The starting design is a 64-residue minibinder that lays two helices against a metallophosphoesterase family protein from a Planctomycetota bacterium. The target sequence may be just one domain of that protein.

Target: MAESEHPQTVPVPKWVISDTHFGHANILEYCPWRRTWAGSVADHDAALIAAWCERVKPNDWVLHLGDFALGTKDALLAARRSVPGRILLVRGNHDRSKTAMREAGIELVCSAVRILDGDRYWFGRHNPAAFSPREAARGVRLLHGHCHGNGLPVDIHPAVRAQAFDCSLDALRSIGPVPWESVSGGSAVTEV

Starting binder: MSASDDEERERQRAQFEYIARAFARVMRRLRRQQPQTPEERAAREQLFEAYRRFLRRMARFFRQ

Structure prediction before any mutation:
Amino acid sequence: MAESEHPQTVPVPKWVISDTHFGHANILEYCPWRRTWAGSVADHDAALIAAWCERVKPNDWVLHLGDFALGTKDALLAARRSVPGRILLVRGNHDRSKTAMREAGIELVCSAVRILDGDRYWFGRHNPAAFSPREAARGVRLLHGHCHGNGLPVDIHPAVRAQAFDCSLDALRSIGPVPWESVSGGSAVTEV
Amino acid sequence: MSASDDEERERQRAQFEYIARAFARVMRRLRRQQPQTPEERAAREQLFEAYRRFLRRMARFFRQ
Repeated sequence: MAESEHPQTVPVPKWVISDTHFGHANILEYCPWRRTWAGSVADHDAALIAAWCERVKPNDWVLHLGDFALGTKDALLAARRSVPGRILLVRGNHDRSKTAMREAGIELVCSAVRILDGDRYWFGRHNPAAFSPREAARGVRLLHGHCHGNGLPVDIHPAVRAQAFDCSLDALRSIGPVPWESVSGGSAVTEV
Repeated sequence: MSASDDEERERQRAQFEYIARAFARVMRRLRRQQPQTPEERAAREQLFEAYRRFLRRMARFFRQ
């Protein structure tokens, strides 16, 4: 699908994560860092849910850069019920339609987002190949998922490569959501 | 207190109990294994810290 849709402008989230893949039978086969702390998909999902529950308060916004849960609709519903917070989902290639994801209890579902804080912007898309050089020129960072910490496509535009930031838990090395300040970067917005 | 408030508290209790059972299973398995690399050790430390924080939250919830 063409990823030319204009991003929806949203306020700064408190938390960020991507590519949780709740319920995905083969996730440990594809993501070796996850095997360092999980011996089964059940343990993987339980650890993520527990960390999410420990960190996120019910009214906190969580930006999720896509691929929330895999499997049946019931598995999606179970995953959504297990984690607190208000979820802003940027749809990934394994996520269901916007309507289906909202019906499952995801508060806001977008194809792309623009996050505004003061005079600064961040762009969010699941697949980094969907970013444009124009977004790279405007944004402090281009937040994405999809790659699982394995790097960007070799043919990605150099400006996009320079600004892309992988928010998958694999790239973040975080079992659970991280504070916005951990991913926002940029000289004028972030001083950690 | 409304029926809606009672349903919310019961849901929270069920969630805590589910998470507690899941953590116990994960922690039991991790205690039987030694980390082979610094990366494995770092990841396990994240889980132990999350577990300790979860236990404190659970204790506060059941005290109310």

The binder's first helix lies along a target helix running past Asp43, Ala46, Ile49, Ala50 and Cys53, and also reaches target Ala38 and Ser82. Its second helix meets target Trp33, Thr36, Trp37, Glu54 and the loop from Arg173 to Ile175. All structures and changes in binding described here come from computation, and none has been checked by experiment. Mutations are always in the binder, and each variant is compared with the baseline, the best design up to that point.

Q: What does E39I, in the second helix, do?

A: Predicted affinity is lower. Binder Glu39 packs against target Trp33 and forms a salt bridge with target Arg173. Isoleucine could offer a hydrophobic surface to the tryptophan but cannot pair with the arginine, which may be the cost. The variant has no reliable placement on the target, so its contacts are unknown.

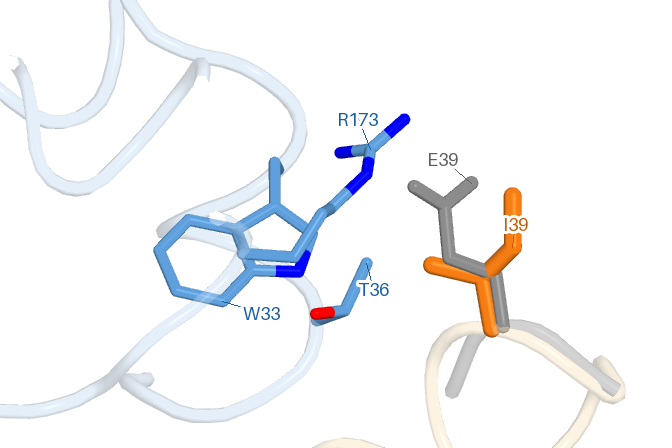
E39I near target Trp33, Thr36 and Arg173, with the old side chain in gray, the new one in orange and target residues in blue. The close-ups each come from a single predicted structure, whose polar contacts are dashed; the text goes by what most predictions agree on, which may be fewer bonds.

Q: How does Q46P, further along that helix, fare?

A: It is strongly disfavored by the calculation. Binder Gln46 hydrogen-bonds to the backbone of target Arg173 and Ile175 and rests against Ile175. Proline has no donor for such bonds and also tends to disrupt a helix. Either could explain why no dependable complex emerges.

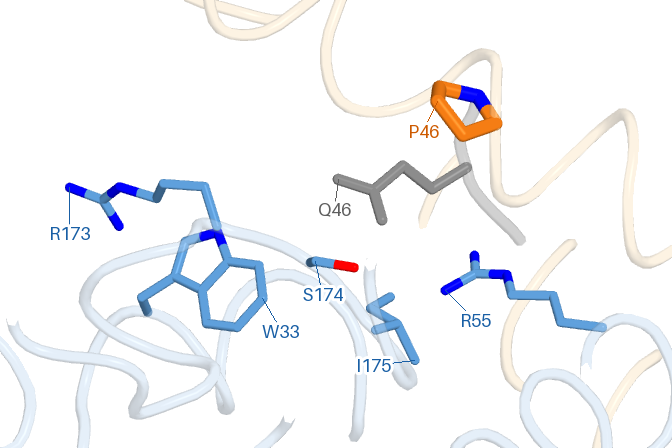
Q46P beside target Arg173, Ser174 and Ile175.

Q: What about an aromatic residue at position 39, with E39Y?

A: This is computed to be unfavorable, and the binding arrangement is uncertain. Tyrosine could in principle stack with target Trp33 or Arg173, but like isoleucine it removes the negative charge. The two variants together suggest that the salt bridge is worth more here than added bulk.

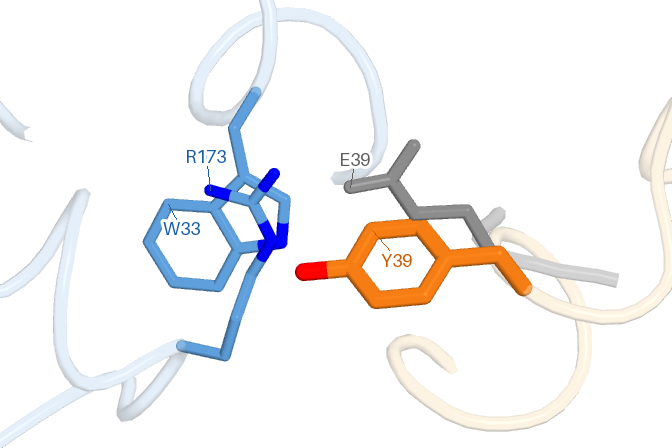
E39Y overlaid on the baseline's pose, with target Trp33 and Arg173.

Q: And tyrosine at position 46, with Q46Y?

A: Predicted affinity is much lower, again without a trustworthy pose. Tyrosine fits into a helix far more easily than proline, so helix disruption is unlikely to be the whole story at this position. Its rigid ring and hydroxyl probably cannot reproduce the glutamine amide's bonds to the target loop.

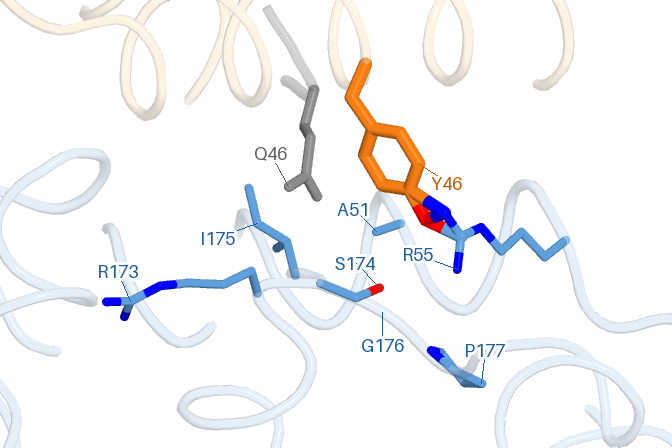
Q46Y with target Ala51, Arg55 and the loop from Arg173 to Pro177.

Q: What happens with A43K, also in the second helix?

A: The calculation strongly disfavors it. Binder Ala43 sits against target Trp37, and its methyl group lets the helix approach closely. A long, charged lysine may find neither room nor a partner there, though the variant's pose is too uncertain to show a clash.

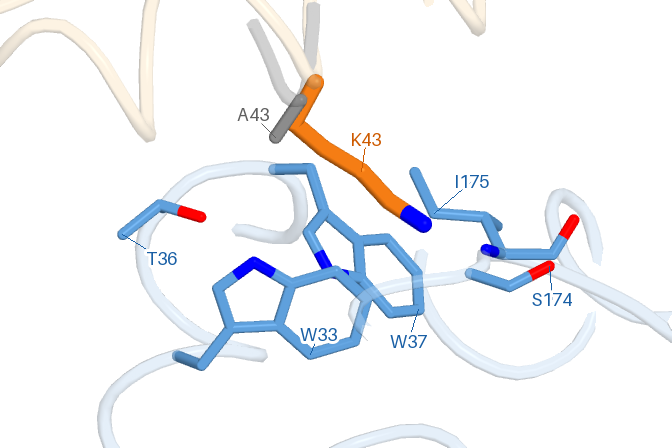
A43K placed on the baseline's pose, near target Trp33, Thr36, Trp37 and Ile175.

Q: What is the effect of I19V, in the first helix?

A: Predicted affinity is essentially unchanged, and isoleucine stays. Binder Ile19 touches target Ile49, Ala50 and Cys53. Valine, a carbon shorter, keeps Ala50 and Cys53 but no longer reaches Ile49, a contact that appears dispensable.

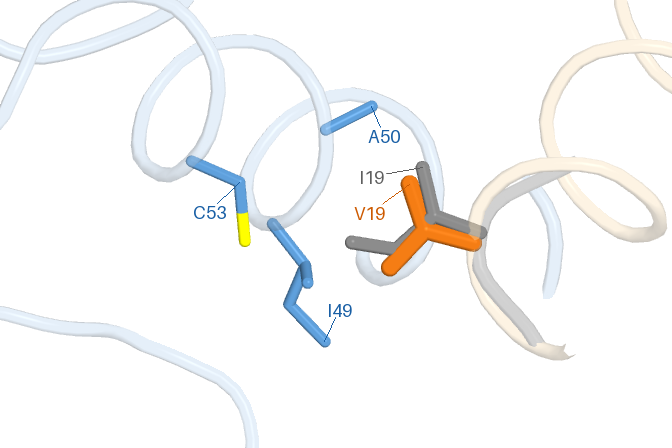
I19V facing target Ile49, Ala50 and Cys53.

Q: How does the combination Q46N+R53N+R57L fare?

A: It is computed to be unfavorable and gives no well-defined complex. Asparagine keeps the amide of binder Gln46 but may be too short to reach the target backbone. Binder Arg53 gives up the charge that pairs with target Glu54. Leucine cannot replace binder Arg57's hydrogen bond to the backbone of target Cys53, though it removes a like charge near target Lys57. The loss cannot be assigned to any one mutation.

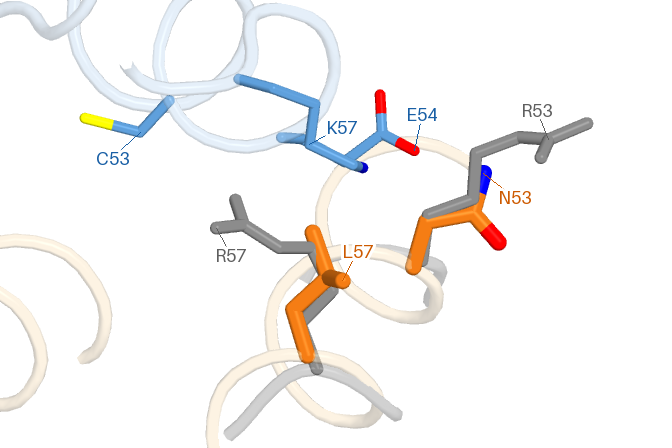
R53N and R57L overlaid on the baseline's pose, with target Cys53, Glu54 and Lys57.

Q: What does R29F, late in the first helix, do?

A: Predicted affinity is much higher, and this variant becomes the baseline. Binder Arg29 hydrogen-bonds to the backbone of target Trp37, touches Ala38 and forms a salt bridge with Asp43. Phenylalanine gives up the polar bonds and packs against these same residues. A flat ring probably covers this patch better than a flexible, charged chain.

Other contacts shift too. Binder Tyr18 gains packing and a hydrogen bond with target Ser82, and binder Arg25 reaches target Ala42. Binder Ile19 leaves target Ile49 and Ala50, and binder Val26 leaves target Asp43.

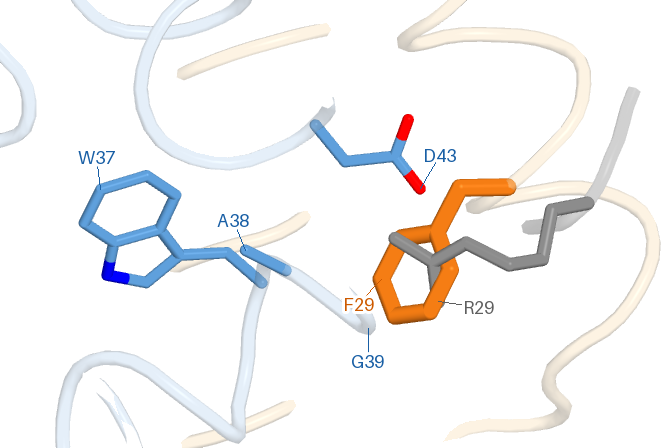
R29F against target Trp37, Ala38, Gly39 and Asp43.

Q: What about lysine at the same position, F29K?

A: It is computed to be highly unfavorable, so phenylalanine stays. Lysine holds no lasting contact with the target, even with Asp43 available as a charge partner, and binder Arg25 loses its packing on target Ala46. Both basic residues trail phenylalanine here, suggesting that this patch rewards packing over charge.

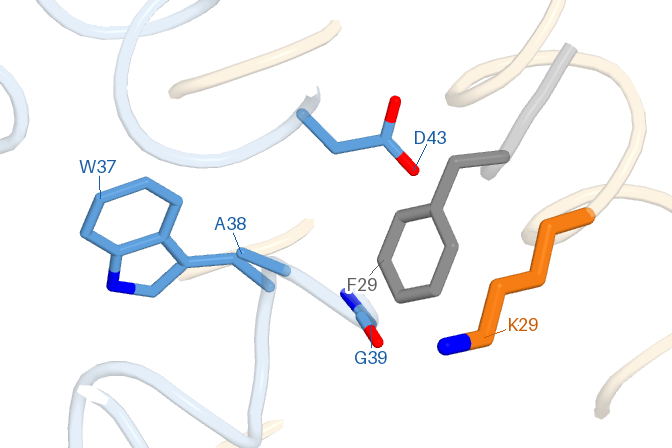
F29K near target Trp37, Ala38, Gly39 and Asp43.

Q: How does S4P+Y18H+I19T, all in the first helix, turn out?

A: The set is favored by the calculation and becomes the baseline. Binder position 4 has no persistent target contact as serine or proline. Binder Tyr18 packs on target Ile49 and Ser82 and hydrogen-bonds to the serine. The smaller histidine leaves Ile49 but stays against Ser82, bonding to its backbone. Threonine at 19 keeps isoleucine's contact with target Cys53, and binder Glu39 picks up target Thr36. These modest shifts do not clearly explain the gain, and no single mutation can be credited.

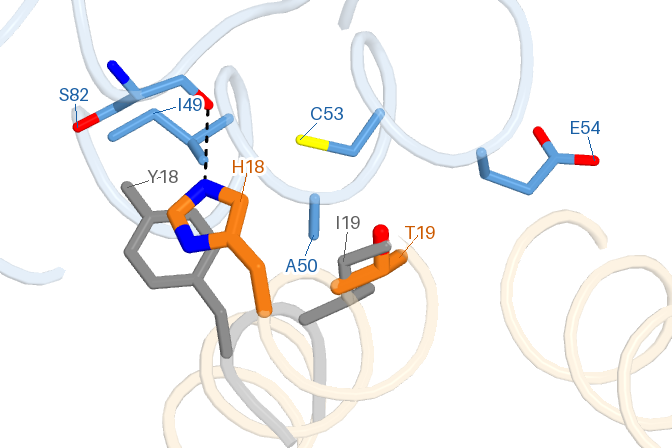
Y18H and I19T with target Ile49, Ala50, Cys53, Glu54 and Ser82.

Q: What follows from T19D?

A: Predicted affinity is lower, and threonine stays. Aspartate only grazes target Cys53, where threonine packs, and neighboring binder His18 loses its bond to the backbone of target Ser82. Isoleucine, valine and threonine are all uncharged and branched near the backbone. A carboxylate probably suits this largely nonpolar spot less well.

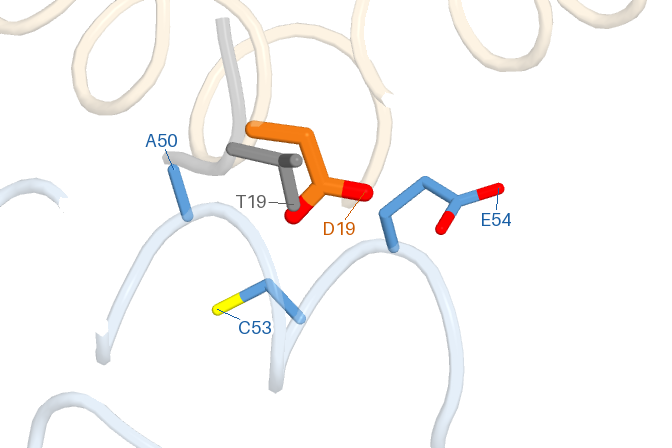
T19D near target Ala50, Cys53 and Glu54.

Q: What does R25Y, in the first helix, change?

A: The calculation is indifferent to it, and arginine stays. Binder Arg25 lies against target Ala42 and Ala46 and forms a salt bridge with Asp43. Tyrosine keeps the alanine contacts and both packs on and hydrogen-bonds to Asp43, apparently an even trade.

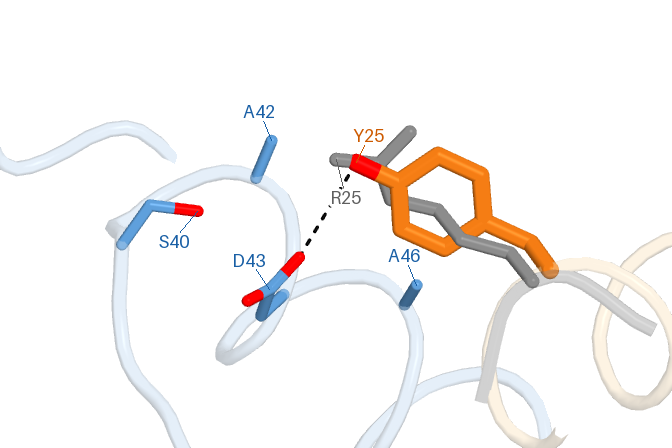
R25Y with target Ser40, Ala42, Asp43 and Ala46.

Q: What is the result of F23V+R44D+Q46K, spanning both helices?

A: Predicted affinity is far lower, with no reliable pose. Valine shrinks binder Phe23, which covers target Ala50 and Glu54. Aspartate reverses the charge of binder Arg44, which only brushes target Thr36. Lysine replaces the loop-binding amide of binder Gln46 with a positive charge near target Arg173. The earlier single mutations at 46 make Q46K a plausible contributor, but this variant does not isolate it.

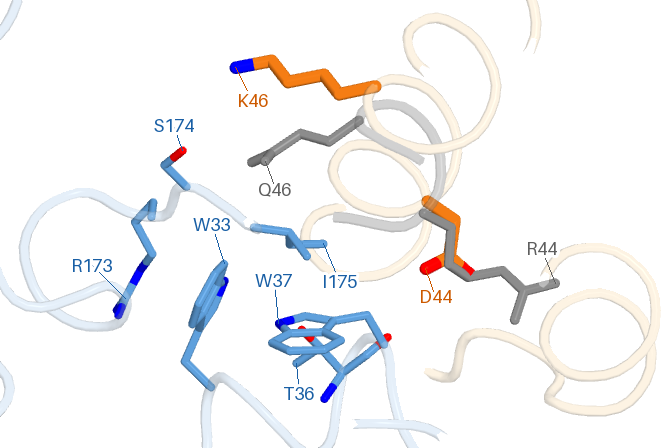
R44D and Q46K overlaid on the baseline's pose, with target Trp33, Thr36, Trp37 and Arg173 to Ile175.

Q: How does R25H compare with the baseline?

A: It is computed to be about neutral and is not carried forward. Histidine still rests on target Ala42 and Ala46, with a hydrogen bond to Asp43 in place of the salt bridge. As with tyrosine, arginine's charge seems unnecessary.

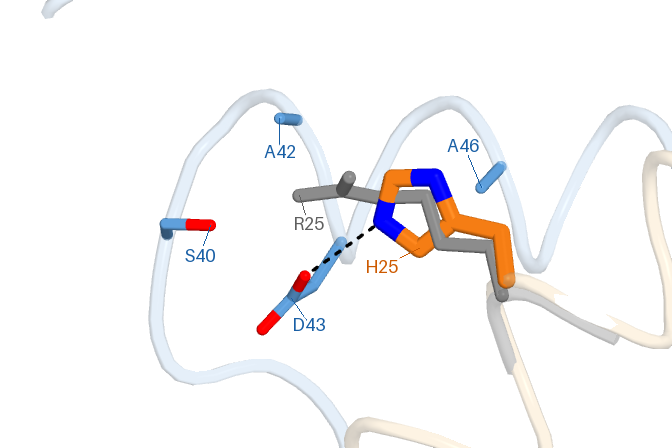
R25H with target Ser40, Ala42, Asp43 and Ala46.

Q: What does A50L, in the second helix, do?

A: Predicted affinity is higher, making this the new baseline. Binder Ala50 scarcely reaches target Glu54, whereas leucine packs against target Ala51, Glu54 and Arg55. It probably fills spare room, since even charged residues offer nonpolar stems to lie against.

Elsewhere, binder Ala22 gains target Ile49, and binder Phe29 packs on target Ala38 and Gly39. Binder Leu47 loses target Ala47, while binder Glu39 loses target Trp33 and Thr36 but keeps its salt bridge.

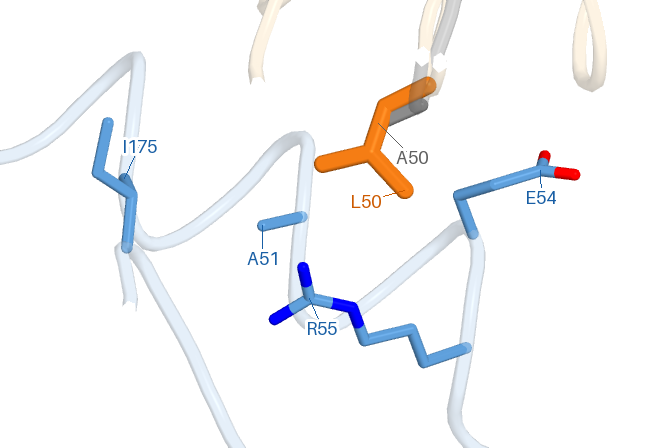
A50L among target Ala51, Glu54, Arg55 and Ile175.

Q: What about a small nonpolar residue at position 25, with R25V?

A: Predicted affinity holds about level, and arginine remains. Valine touches only target Ala46, giving up both Ala42 and the link to Asp43. This suggests that the tyrosine and histidine variants did not depend on their hydrogen bonds either, and that the position is broadly tolerant.

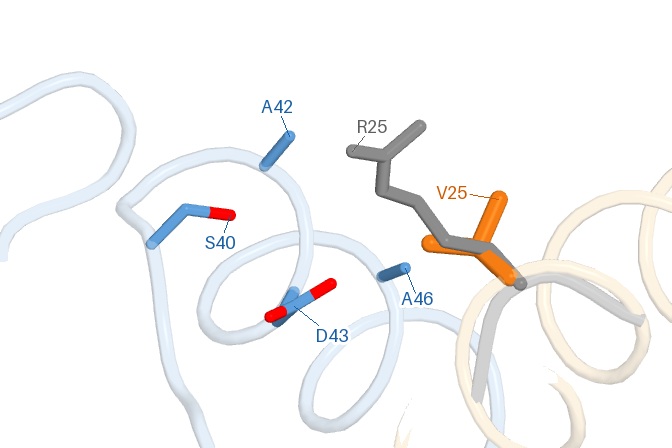
R25V with target Ser40, Ala42, Asp43 and Ala46.

Q: How does A22I+L47K+R53Y fare?

A: It is heavily disfavored by the calculation, and its placement is unresolved. Isoleucine may crowd the spot where binder Ala22 meets target Ile49 and Ala50. Lysine puts a charge where binder Leu47 packs on target Ile175, and tyrosine cannot keep binder Arg53's salt bridge with target Glu54. Any or all of these could be responsible.

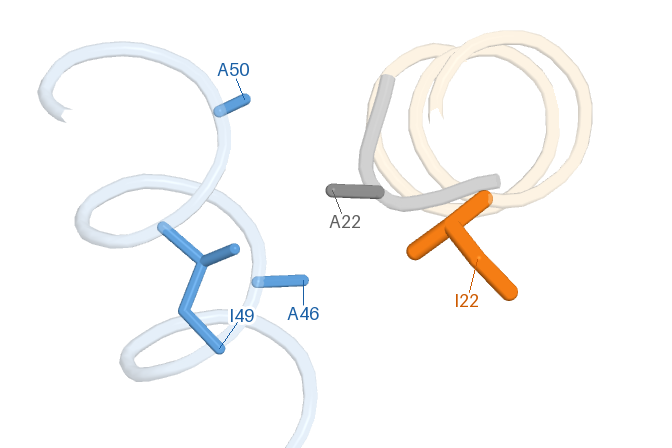
A22I placed on the baseline's pose, facing target Ala46, Ile49 and Ala50.

Q: What is the effect of E39D?

A: The mutation is computed to make little difference, and glutamate stays. Aspartate is shorter but still forms the salt bridge with target Arg173. Set beside the isoleucine and tyrosine variants, tested on the starting design, this suggests that charge matters more here than length.

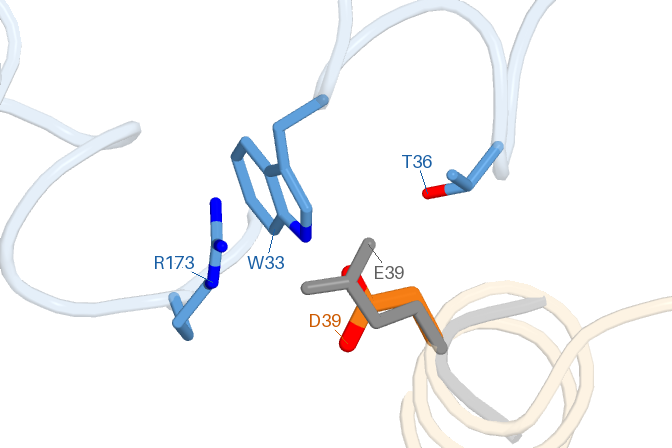
E39D near target Trp33, Thr36 and Arg173.

The best design overall carries S4P+Y18H+I19T+R29F+A50L. Its predicted affinity is much higher than the starting design's, and its interface is modelled with confidence.

Final binder: MSAPDDEERERQRAQFEHTARAFARVMRFLRRQQPQTPEERAAREQLFELYRRFLRRMARFFRQ

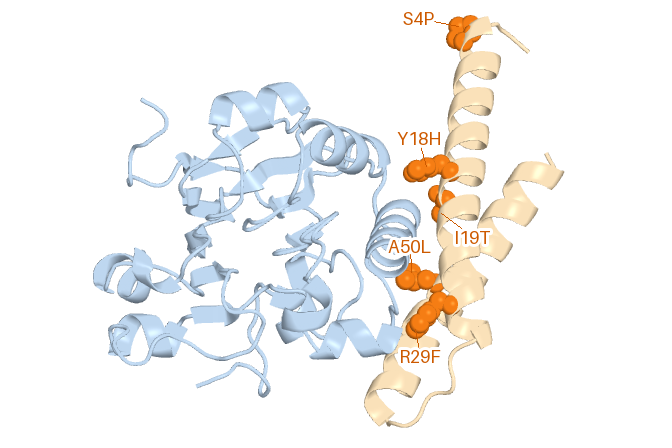
The final complex, with the target in pale blue, the binder in pale orange and the side chains that differ from the start as orange spheres.

Against this target, the predictions favor hydrophobic packing at two binder positions: phenylalanine at 29, over target Trp37, Ala38, Gly39 and Asp43, and leucine at 50, against target Ala51, Glu54 and Arg55. They also favor two polar anchors on the target loop, glutamine at 46 for the backbone of Arg173 and Ile175, and either acidic residue at 39 for the Arg173 side chain. Binder position 43 does better as alanine than lysine beside target Trp37, and position 19 suits an uncharged, branched residue against target Cys53. Position 25 accepts varied side chains.

The evidence is weaker for binder His18, Ala22, Phe23, Leu47, Arg53 and Arg57, which were changed only in combinations, though the predictions support keeping them as a group. The calculations argue against positive charge at binder position 29, lysine at 43, aspartate at 19, losing the acid at 39, and every tested replacement of Gln46.